Side-chain swaps in a minibinder for 1,4-dihydroxy-2-naphthoyl-CoA hydrolase

The target was 1,4-dihydroxy-2-naphthoyl-CoA hydrolase, a thioesterase of vitamin K biosynthesis.

Target sequence: MKLWKRETSLEQLNRAGDGCMVSHVGIEFTQLGEDFLEATMPVDSRTRQPFGLLHGGASVVLAESMGSMAGYLCSEGEQKVVGLEINANHLRAVFDGQVRGVCRALHVGRRHQVWQIEIFDPRDRLCCTSRLTTAVID

Starting binder, 63 residues: MFIRVTVTDAQGQQYIQIFDVDPEDRDPAQLQEFFSAGMREKEAPRGLGDQVRVLVEEIPDPR

A model of the two together, with the target as the first chain:
């Protein structure tokens, strides 16, 4: 069954990030499934940490962006969805290429949502796991 | 494996970080080249790319 309450397309999702951090760090939404969202983010000067590896915080930006979008898609009307808490465990260094995030719901309630975001390196190995809690505001 | 990466800038100031790196990704020589090339590229717009030194050392598990 389809998780999303709002009609959208990948083009619309990507346009929503124009002119802000989402597009600035190169996040691109690449797949909208019935119950998951997928996006990529490059490993380059915008997302590297001072020593040159993918910055752990950049992975959190990807996770937050994906979970917030997923939360919005599960809302309706004039409801707003805001982040409450995000955590992440960084499991593997990433040197170059791009990473791929997959966002799935752990819980979609009337007032709160919990999103799981798993991020994979260029060899499709898990490099970060993140959980985002969002609030729905009427 | 655990590596210690030491970056010495043009003024001699050192910046050190330890990473846990999967050997399947890169061996120590490849890591040396990765971090050296990255620092040269990062400092090149300021004209300082040839003045930054990078040393990568494999170290015992520090835990």
């Amino acid at each position: 069954m389809k998780l999303w309450k709002r009609e959208t397309s990948l083009e619309q999702l990507n346009r929503a990030g124009d002119g802000c951090m989402v597009s600035h760090v190169g996040i691109e939404f690449t797949q909208l499934g019935e119950d998951f969202l997928e996006a990529t983010m490059p490993v380059d000067s915008r997302t590297r940490q001072p020593f040159g590896l993918l910055h752990g915080g950049a992975s959190v930006v990807l996770a937050e962006s994906m979970g917030s979008m997923a939360g919005y898609l599960c809302s309706e009307g004039e409801q707003k969805v805001v982040g409450l808490e995000i955590n992440a465990n960084h499991l593997r260094a990433v040197f170059d290429g791009q990473v791929r995030g997959v966002c799935r719901a752990l819980h979609v309630g009337r007032r709160h949502q919990v999103w799981q975001i798993e991020i994979f390196d260029p060899r499709d190995r898990l490099c970060c796991t993140s959980r985002l809690t969002t609030a729905v505001i009427d | 494996m655990f590596i210690r990466v030491t970056v010495t800038d043009a003024q001699g100031q050192q910046y050190i970080q330890i990473f846990d790196v999967d050997p399947e990704d890169r061996d120590p020589a490849q890591l040396q080249e990765f971090f050296s090339a990255g620092m040269r590229e990062k400092e090149a717009p300021r004209g300082l790319g040839d003045q930054v030194r990078v040393l990568v050392e494999e170290i015992p598990d520090p835990r």

The site lay in the target's loops, with Pro50, Phe51, Gly52, Leu53 and Phe95 forming a nonpolar surface near the charged Arg92, Asp96, Arg123 and Arg125. All structures and binding outcomes here were computed, and none was measured in an experiment. Each design carried swaps in the binder and was compared with the template, the best design up to that point.

Design 1. When it came to G38F, predicted binding got better. Gly38, in the binder's first helix, had made no stable contact, whereas the new ring lay against target Arg48, Pro50, Phe51 and Gly52. It probably buried surface that glycine could not reach. This design became the template.

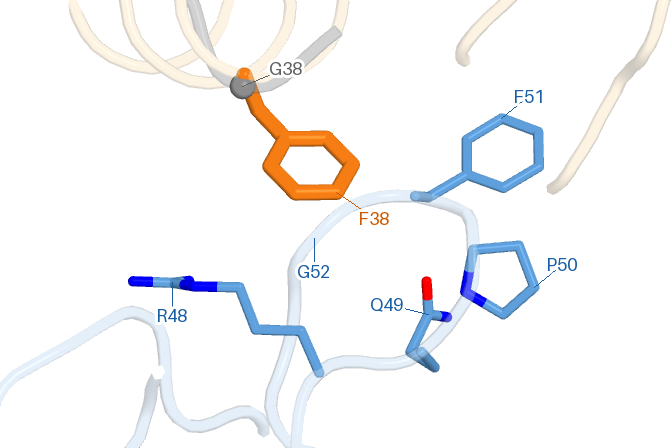
G38F beside target Arg48 through Gly52, with the old side chain gray, the new one orange and target residues blue. Each close-up shows one of several predicted models, with close polar atoms joined by dashes; the text follows the consensus of the predictions, so the two can differ.

Design 2. As a result of F34W and M39F, predicted affinity was gained. In the helix, Trp34 kept its predecessor's contacts with target Gly52, Leu53 and Phe95 and added a hydrogen bond to target Asp96, which phenylalanine cannot donate. Phe39, like methionine, rested on target Phe51. Binder Tyr15 and Phe35 gained target Phe51 and Phe95 respectively, while binder Phe38 left target Arg48 and Pro50. Neither swap could be credited alone, and both entered the template.

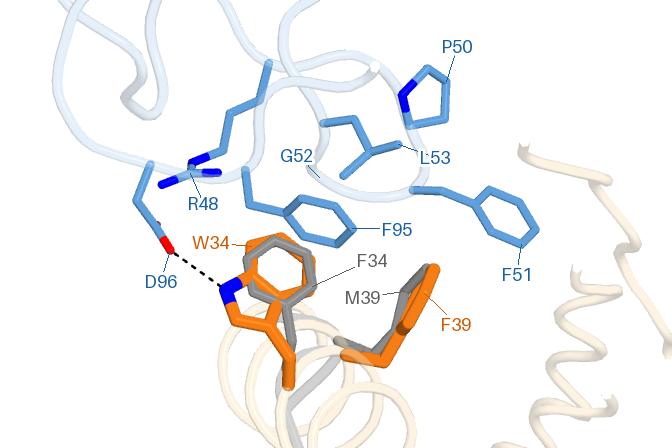
F34W and M39F with target Phe51, Gly52, Leu53, Phe95 and Asp96.

Design 3. Due to D22V, the modelled interaction was undermined. Asp22, in a binder loop, had formed salt bridges with target Arg92 and Arg125, while valine merely lay against Arg125. The missing negative charge was the likely cause, and the template stood.

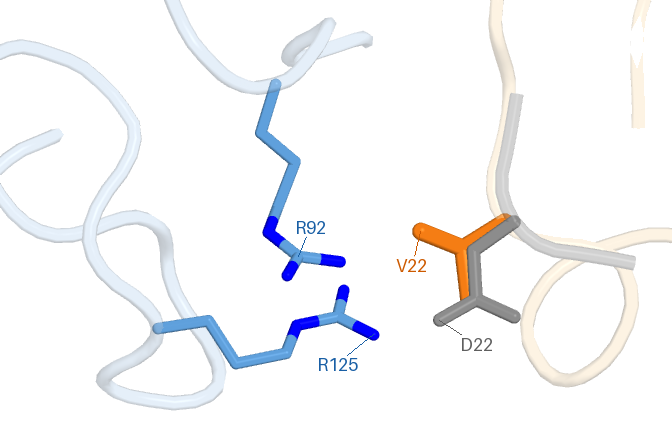
D22V with target Arg92 and Arg125.

Design 4. Relative to the template, F19L and F38M seemed to strongly disfavor the predicted complex. On the binder's second strand, Leu19 kept target Leu53 but lost Phe51. Met38 kept target Gly52 and traded Phe51 for Arg48. Both swaps thus took a ring away from target Phe51, which probably explained their rejection.

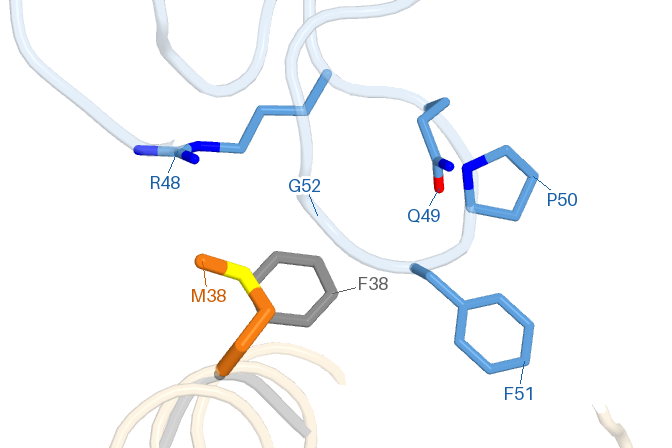
F38M with target Arg48 through Gly52.

Design 5. With V7T, F19W, R26Q and L31F, predicted binding got much worse, and no reliable pose emerged. In the template, binder Val7 and Phe19 had touched target Phe51, Arg26 and Leu31 had touched target Phe95, and Arg26 had paired with target Asp96. Crowding by larger rings or the lost charge could have contributed. None was kept.

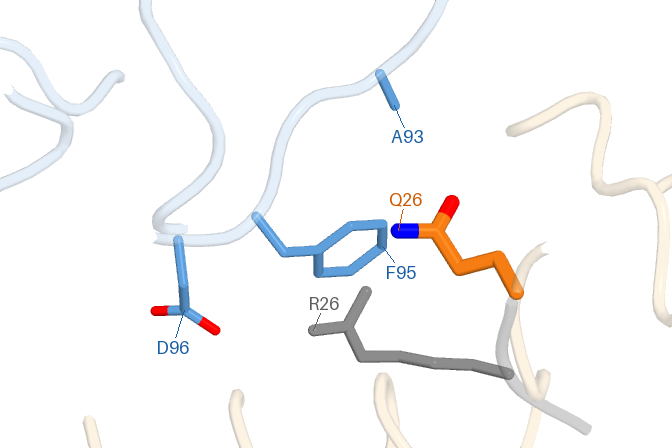
R26Q, overlaid on the earlier design's pose, with target Ala93, Phe95 and Asp96.

Design 6. As a result of D22Q, predicted affinity was lost. Glutamine touched target Arg92 but could not replace aspartate's salt bridges, and a new bridge from binder Glu24 to that arginine did not compensate. Polar and nonpolar replacements had now both fallen short, suggesting that the charge mattered. Asp22 stayed.

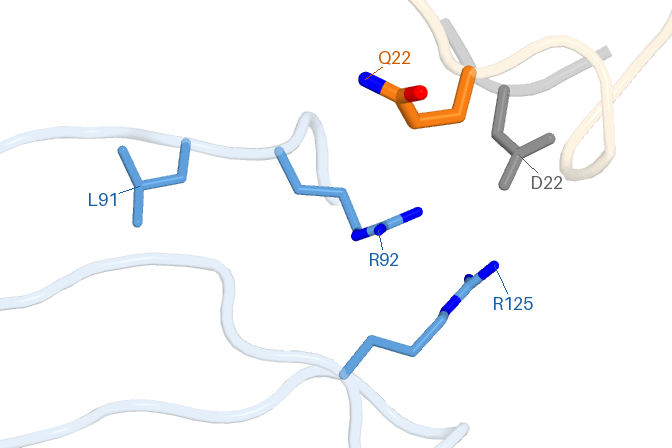
D22Q with target Leu91, Arg92 and Arg125.

Design 7. Due to F19R, E24Y, D25S and F38Y, the modelled interaction was severely undermined. The binder could not be placed with confidence, so any explanation was tentative. The swaps put polar groups where binder Phe19 and Phe38 had met target Phe51, and removed loop acids near target Arg123 and Arg125. All were discarded.

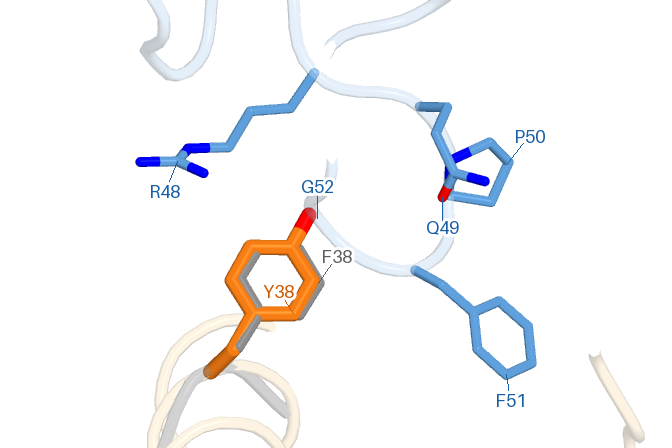
F38Y, overlaid on the earlier design's pose, with target Arg48 through Gly52.

Design 8. Relative to the template, K42Y seemed to disfavor the predicted complex. Lys42, in the helix, had hydrogen-bonded to the backbone of target Pro50, whereas tyrosine found no lasting partner. Whether the lost bond or the bulky ring was responsible remained unclear, and the swap was dropped.

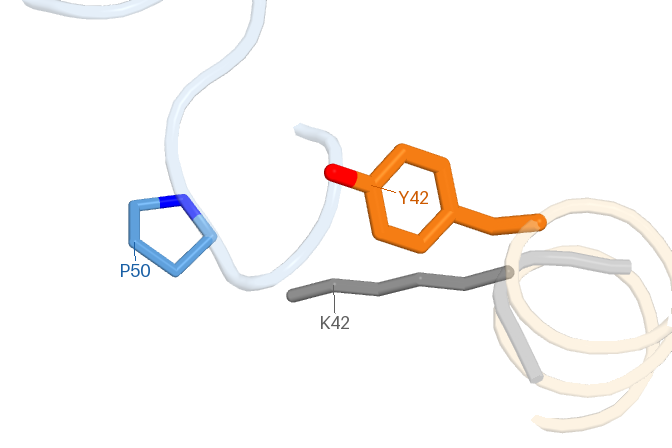
K42Y with target Pro50.

Design 9. When it came to I16M, predicted binding stayed about where it was. Both side chains, on the second strand, only grazed target Phe51, suggesting a peripheral position. Binder Phe38 regained target Arg48 without evident benefit, and the template kept Ile16.

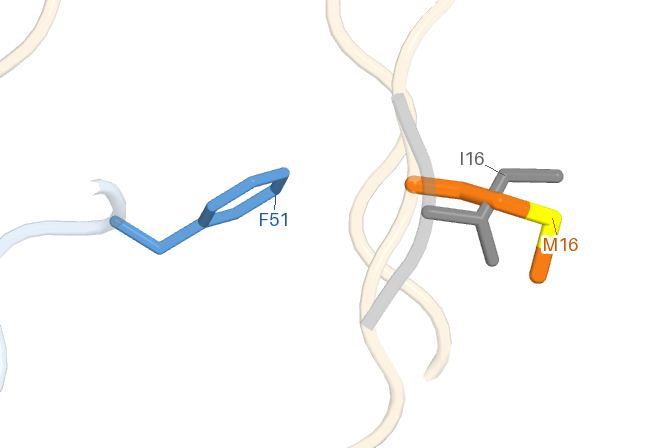
I16M with target Phe51.

Design 10. As a result of D25E, predicted affinity was neither clearly gained nor lost. The binder's loop residue Asp25 had formed salt bridges with target Arg123 and Arg125. The longer glutamate kept the Arg125 bridge, lay against Arg123 and approached the like-charged target Asp121. Retaining the charge apparently sufficed, but the template was unchanged.

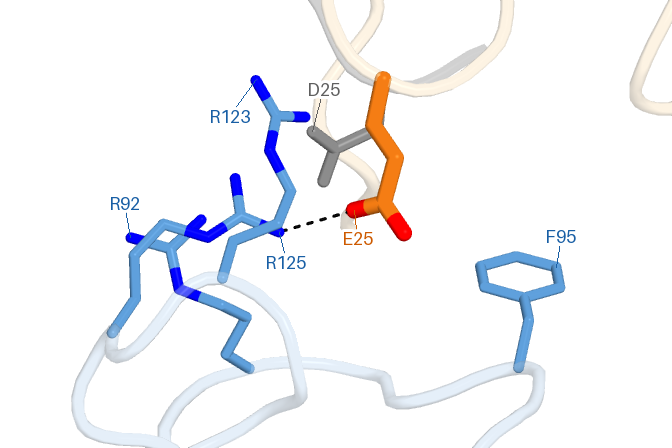
D25E with target Arg92, Phe95, Arg123 and Arg125.

Design 11. Due to D25Q, the modelled interaction was weakened. Glutamine formed no salt bridge and only brushed target Arg123. Since it resembles the tolerated glutamate in size, the comparison pointed to charge as the requirement. Asp25 stayed.

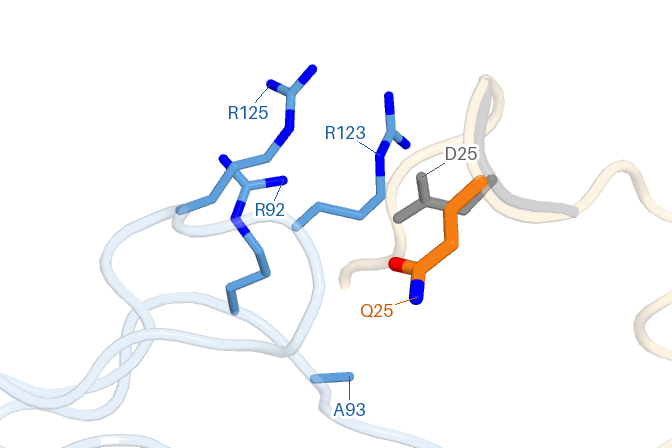
D25Q with target Arg92, Ala93, Arg123 and Arg125.

Design 12. Relative to the template, Y15G, L31V, F35Y and F39R seemed to strongly disfavor the predicted complex, leaving its pose uncertain. Binder Tyr15, Phe35 and Phe39 had contacted target Phe51, and Leu31 and Phe35 had contacted target Phe95. Smaller or more polar side chains probably suited these rings poorly. None was adopted.

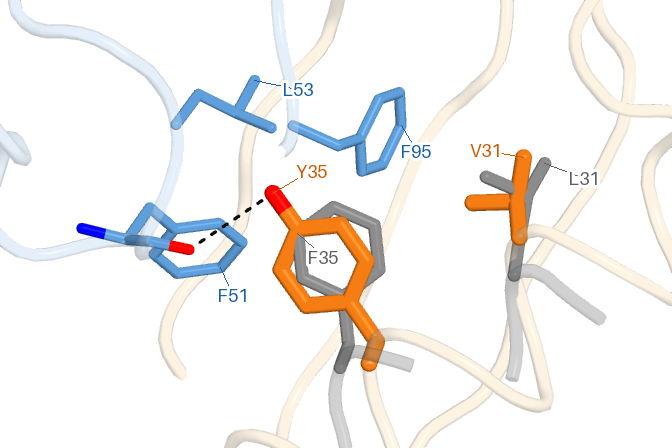
F35Y and L31V with target Phe51, Leu53 and Phe95.

Design 13. With D27T, A37R, F38G and P45K, predicted binding got worse. Binder positions 27, 37 and 45 made no persistent contact before or after, while Gly38 gave up target Phe51 and Gly52. Undoing the first design's swap was the likeliest cause, and the template stood.

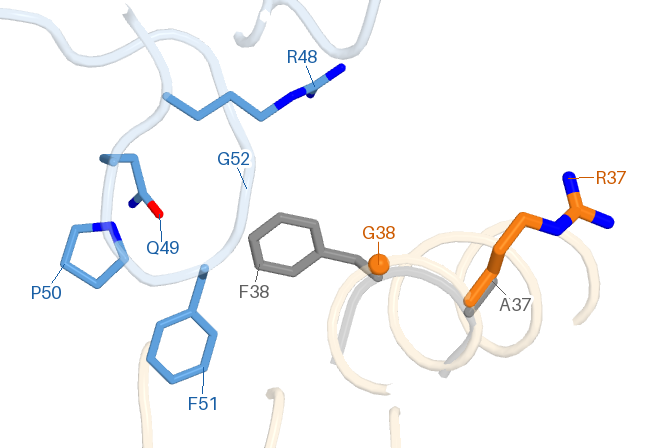
F38G and A37R with target Arg48 through Gly52.

Design 14. As a result of V5M, D25L, R26H and L31I, much predicted affinity was lost, and no dependable pose remained. The swaps removed the charges that had paired binder Asp25 with target Arg123 and Arg125, and binder Arg26 with target Asp96. They also reshaped side chains facing target Phe51 and Phe95. These effects could not be separated, and all were rejected.

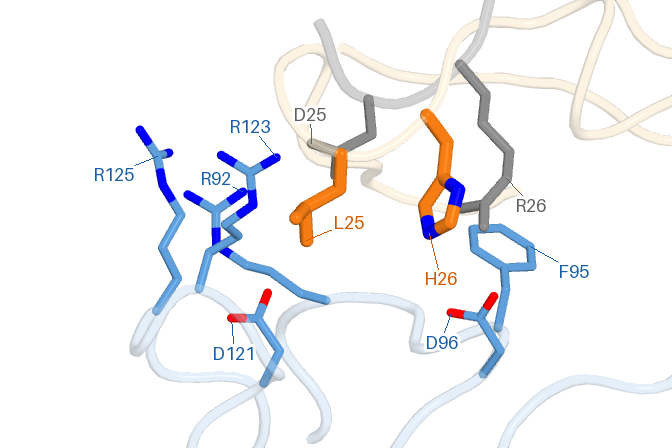
D25L and R26H with target Phe95, Asp96, Arg123 and Arg125.

Design 15. Due to P28L, A37R, K42E and P45K, the modelled interaction was reinforced. Among these helix positions, 28 and 37 still had no regular contact, Glu42 lost the hydrogen bond to target Pro50, and Lys45 just reached target Ser45. The contacts did not explain the gain, though replacing prolines might have steadied the helix. The Pro50 bond was evidently dispensable in this combination, which became the template.

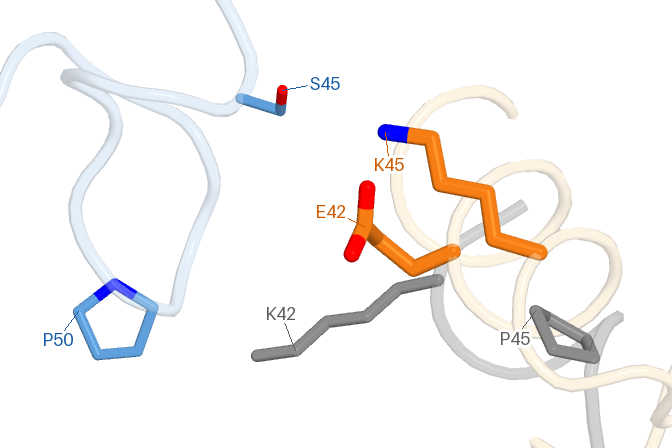
K42E and P45K with target Ser45 and Pro50.

Design 16. Relative to the new template, I16V, D25V, L31Q and F38L seemed to strongly disfavor the predicted complex, and no trustworthy pose was found. Binder position 16 was peripheral, but the other swaps removed an acid beside the target's arginines, put an amide against target Phe95 and took a ring from target Phe51. Any could have contributed, and none was kept.

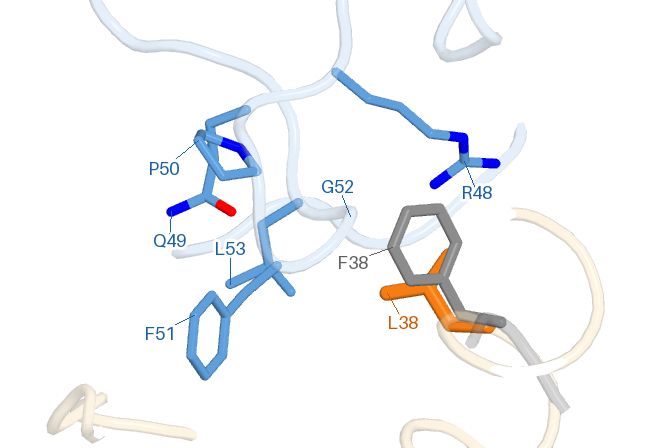
F38L, overlaid on the earlier design's pose, with target Arg48 through Leu53.

Design 17. When it came to V5Y, I16M, F19L and F39L, predicted binding got much worse. Tyr5, on the first strand, still touched target Phe51, but binder positions 16, 17, 19 and 39 lost it, and binder Val21 left target Phe95. As in design 4, Leu19 held only target Leu53. The leucines probably covered Phe51 less well than the rings had, and the template stood.

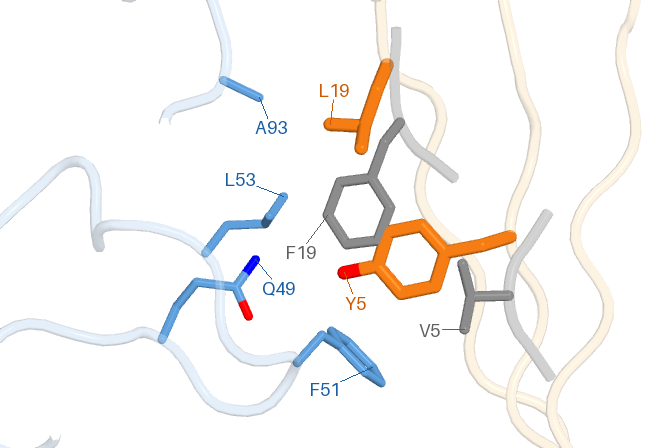
F19L and V5Y with target Gln49, Phe51, Leu53 and Ala93.

Design 18. As a result of Q17R, E24D, F39T and K45Y, predicted affinity fell sharply, and the binder's placement became unreliable. Binder Gln17 had hydrogen-bonded to target Gln49 and, like Phe39, had touched target Phe51. Changes there were likelier causes than those at the marginal Glu24 and Lys45. All were discarded.

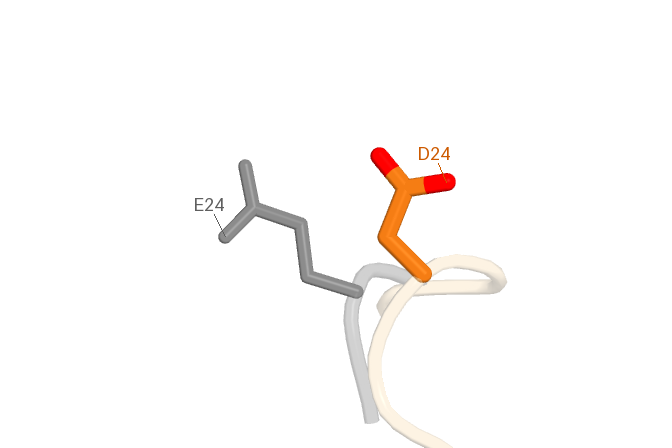
E24D, overlaid on the earlier design's pose, with no target residue near enough to draw.

Design 19. Due to F19M, D22G, E24N and F35I, the modelled interaction was badly undermined, with no credible pose. Binder Phe19 and Phe35 had covered target Phe51 and Leu53, and binder Asp22 had paired with target Arg92 and Arg125. Losing rings and charge together was probably too costly, and the template stood.

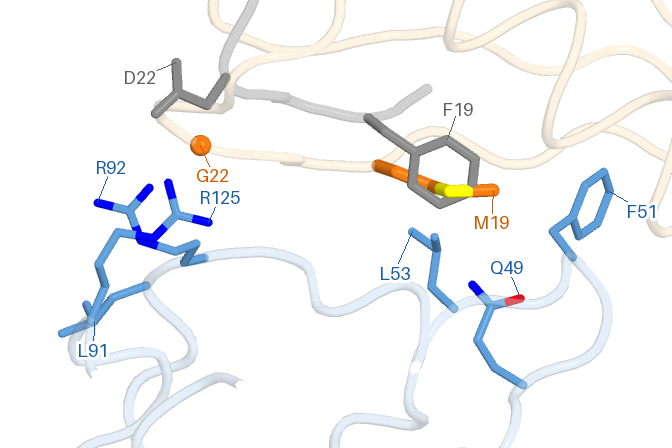
F19M and D22G with target Phe51, Leu53, Arg92 and Arg125.

Design 15 was the best overall, carrying P28L, F34W, A37R, G38F, M39F, K42E and P45K. It was predicted to bind far better than the starting binder, through a confidently modelled interface.

Final binder: MFIRVTVTDAQGQQYIQIFDVDPEDRDLAQLQEWFSRFFREEEAKRGLGDQVRVLVEEIPDPR

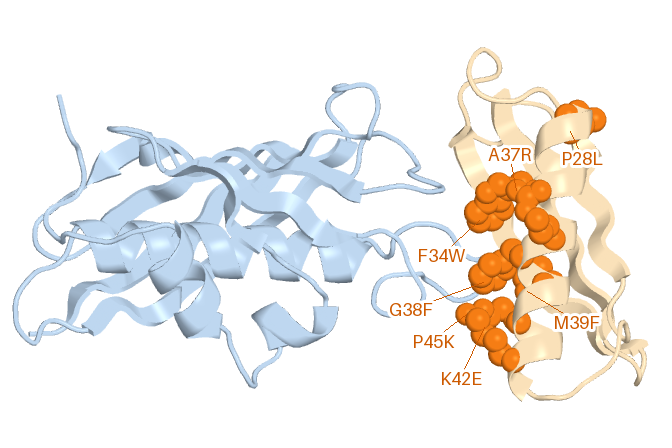
The final complex, with the target pale blue, the binder pale orange and side chains differing from the start as orange spheres.

The predictions favored a binder that enclosed target Phe51 with aromatic and nonpolar side chains: Phe19, Phe35, Phe38 and Phe39, supported by Val5, Val7, Tyr15 and Gln17. Only the ring at 38 had been tested alone. Target Phe95 was covered by binder Val21, Arg26, Leu31, Trp34 and Phe35, with Arg26 and Trp34 also offering a positive charge and a hydrogen bond to target Asp96. Facing target Arg92, Arg123 and Arg125, the predictions favored acids, namely aspartate at binder position 22 and either aspartate or glutamate at 25. They argued against neutralizing those acids, against tyrosine at 42, and against combinations that shrank the rings around target Phe51 or made them polar.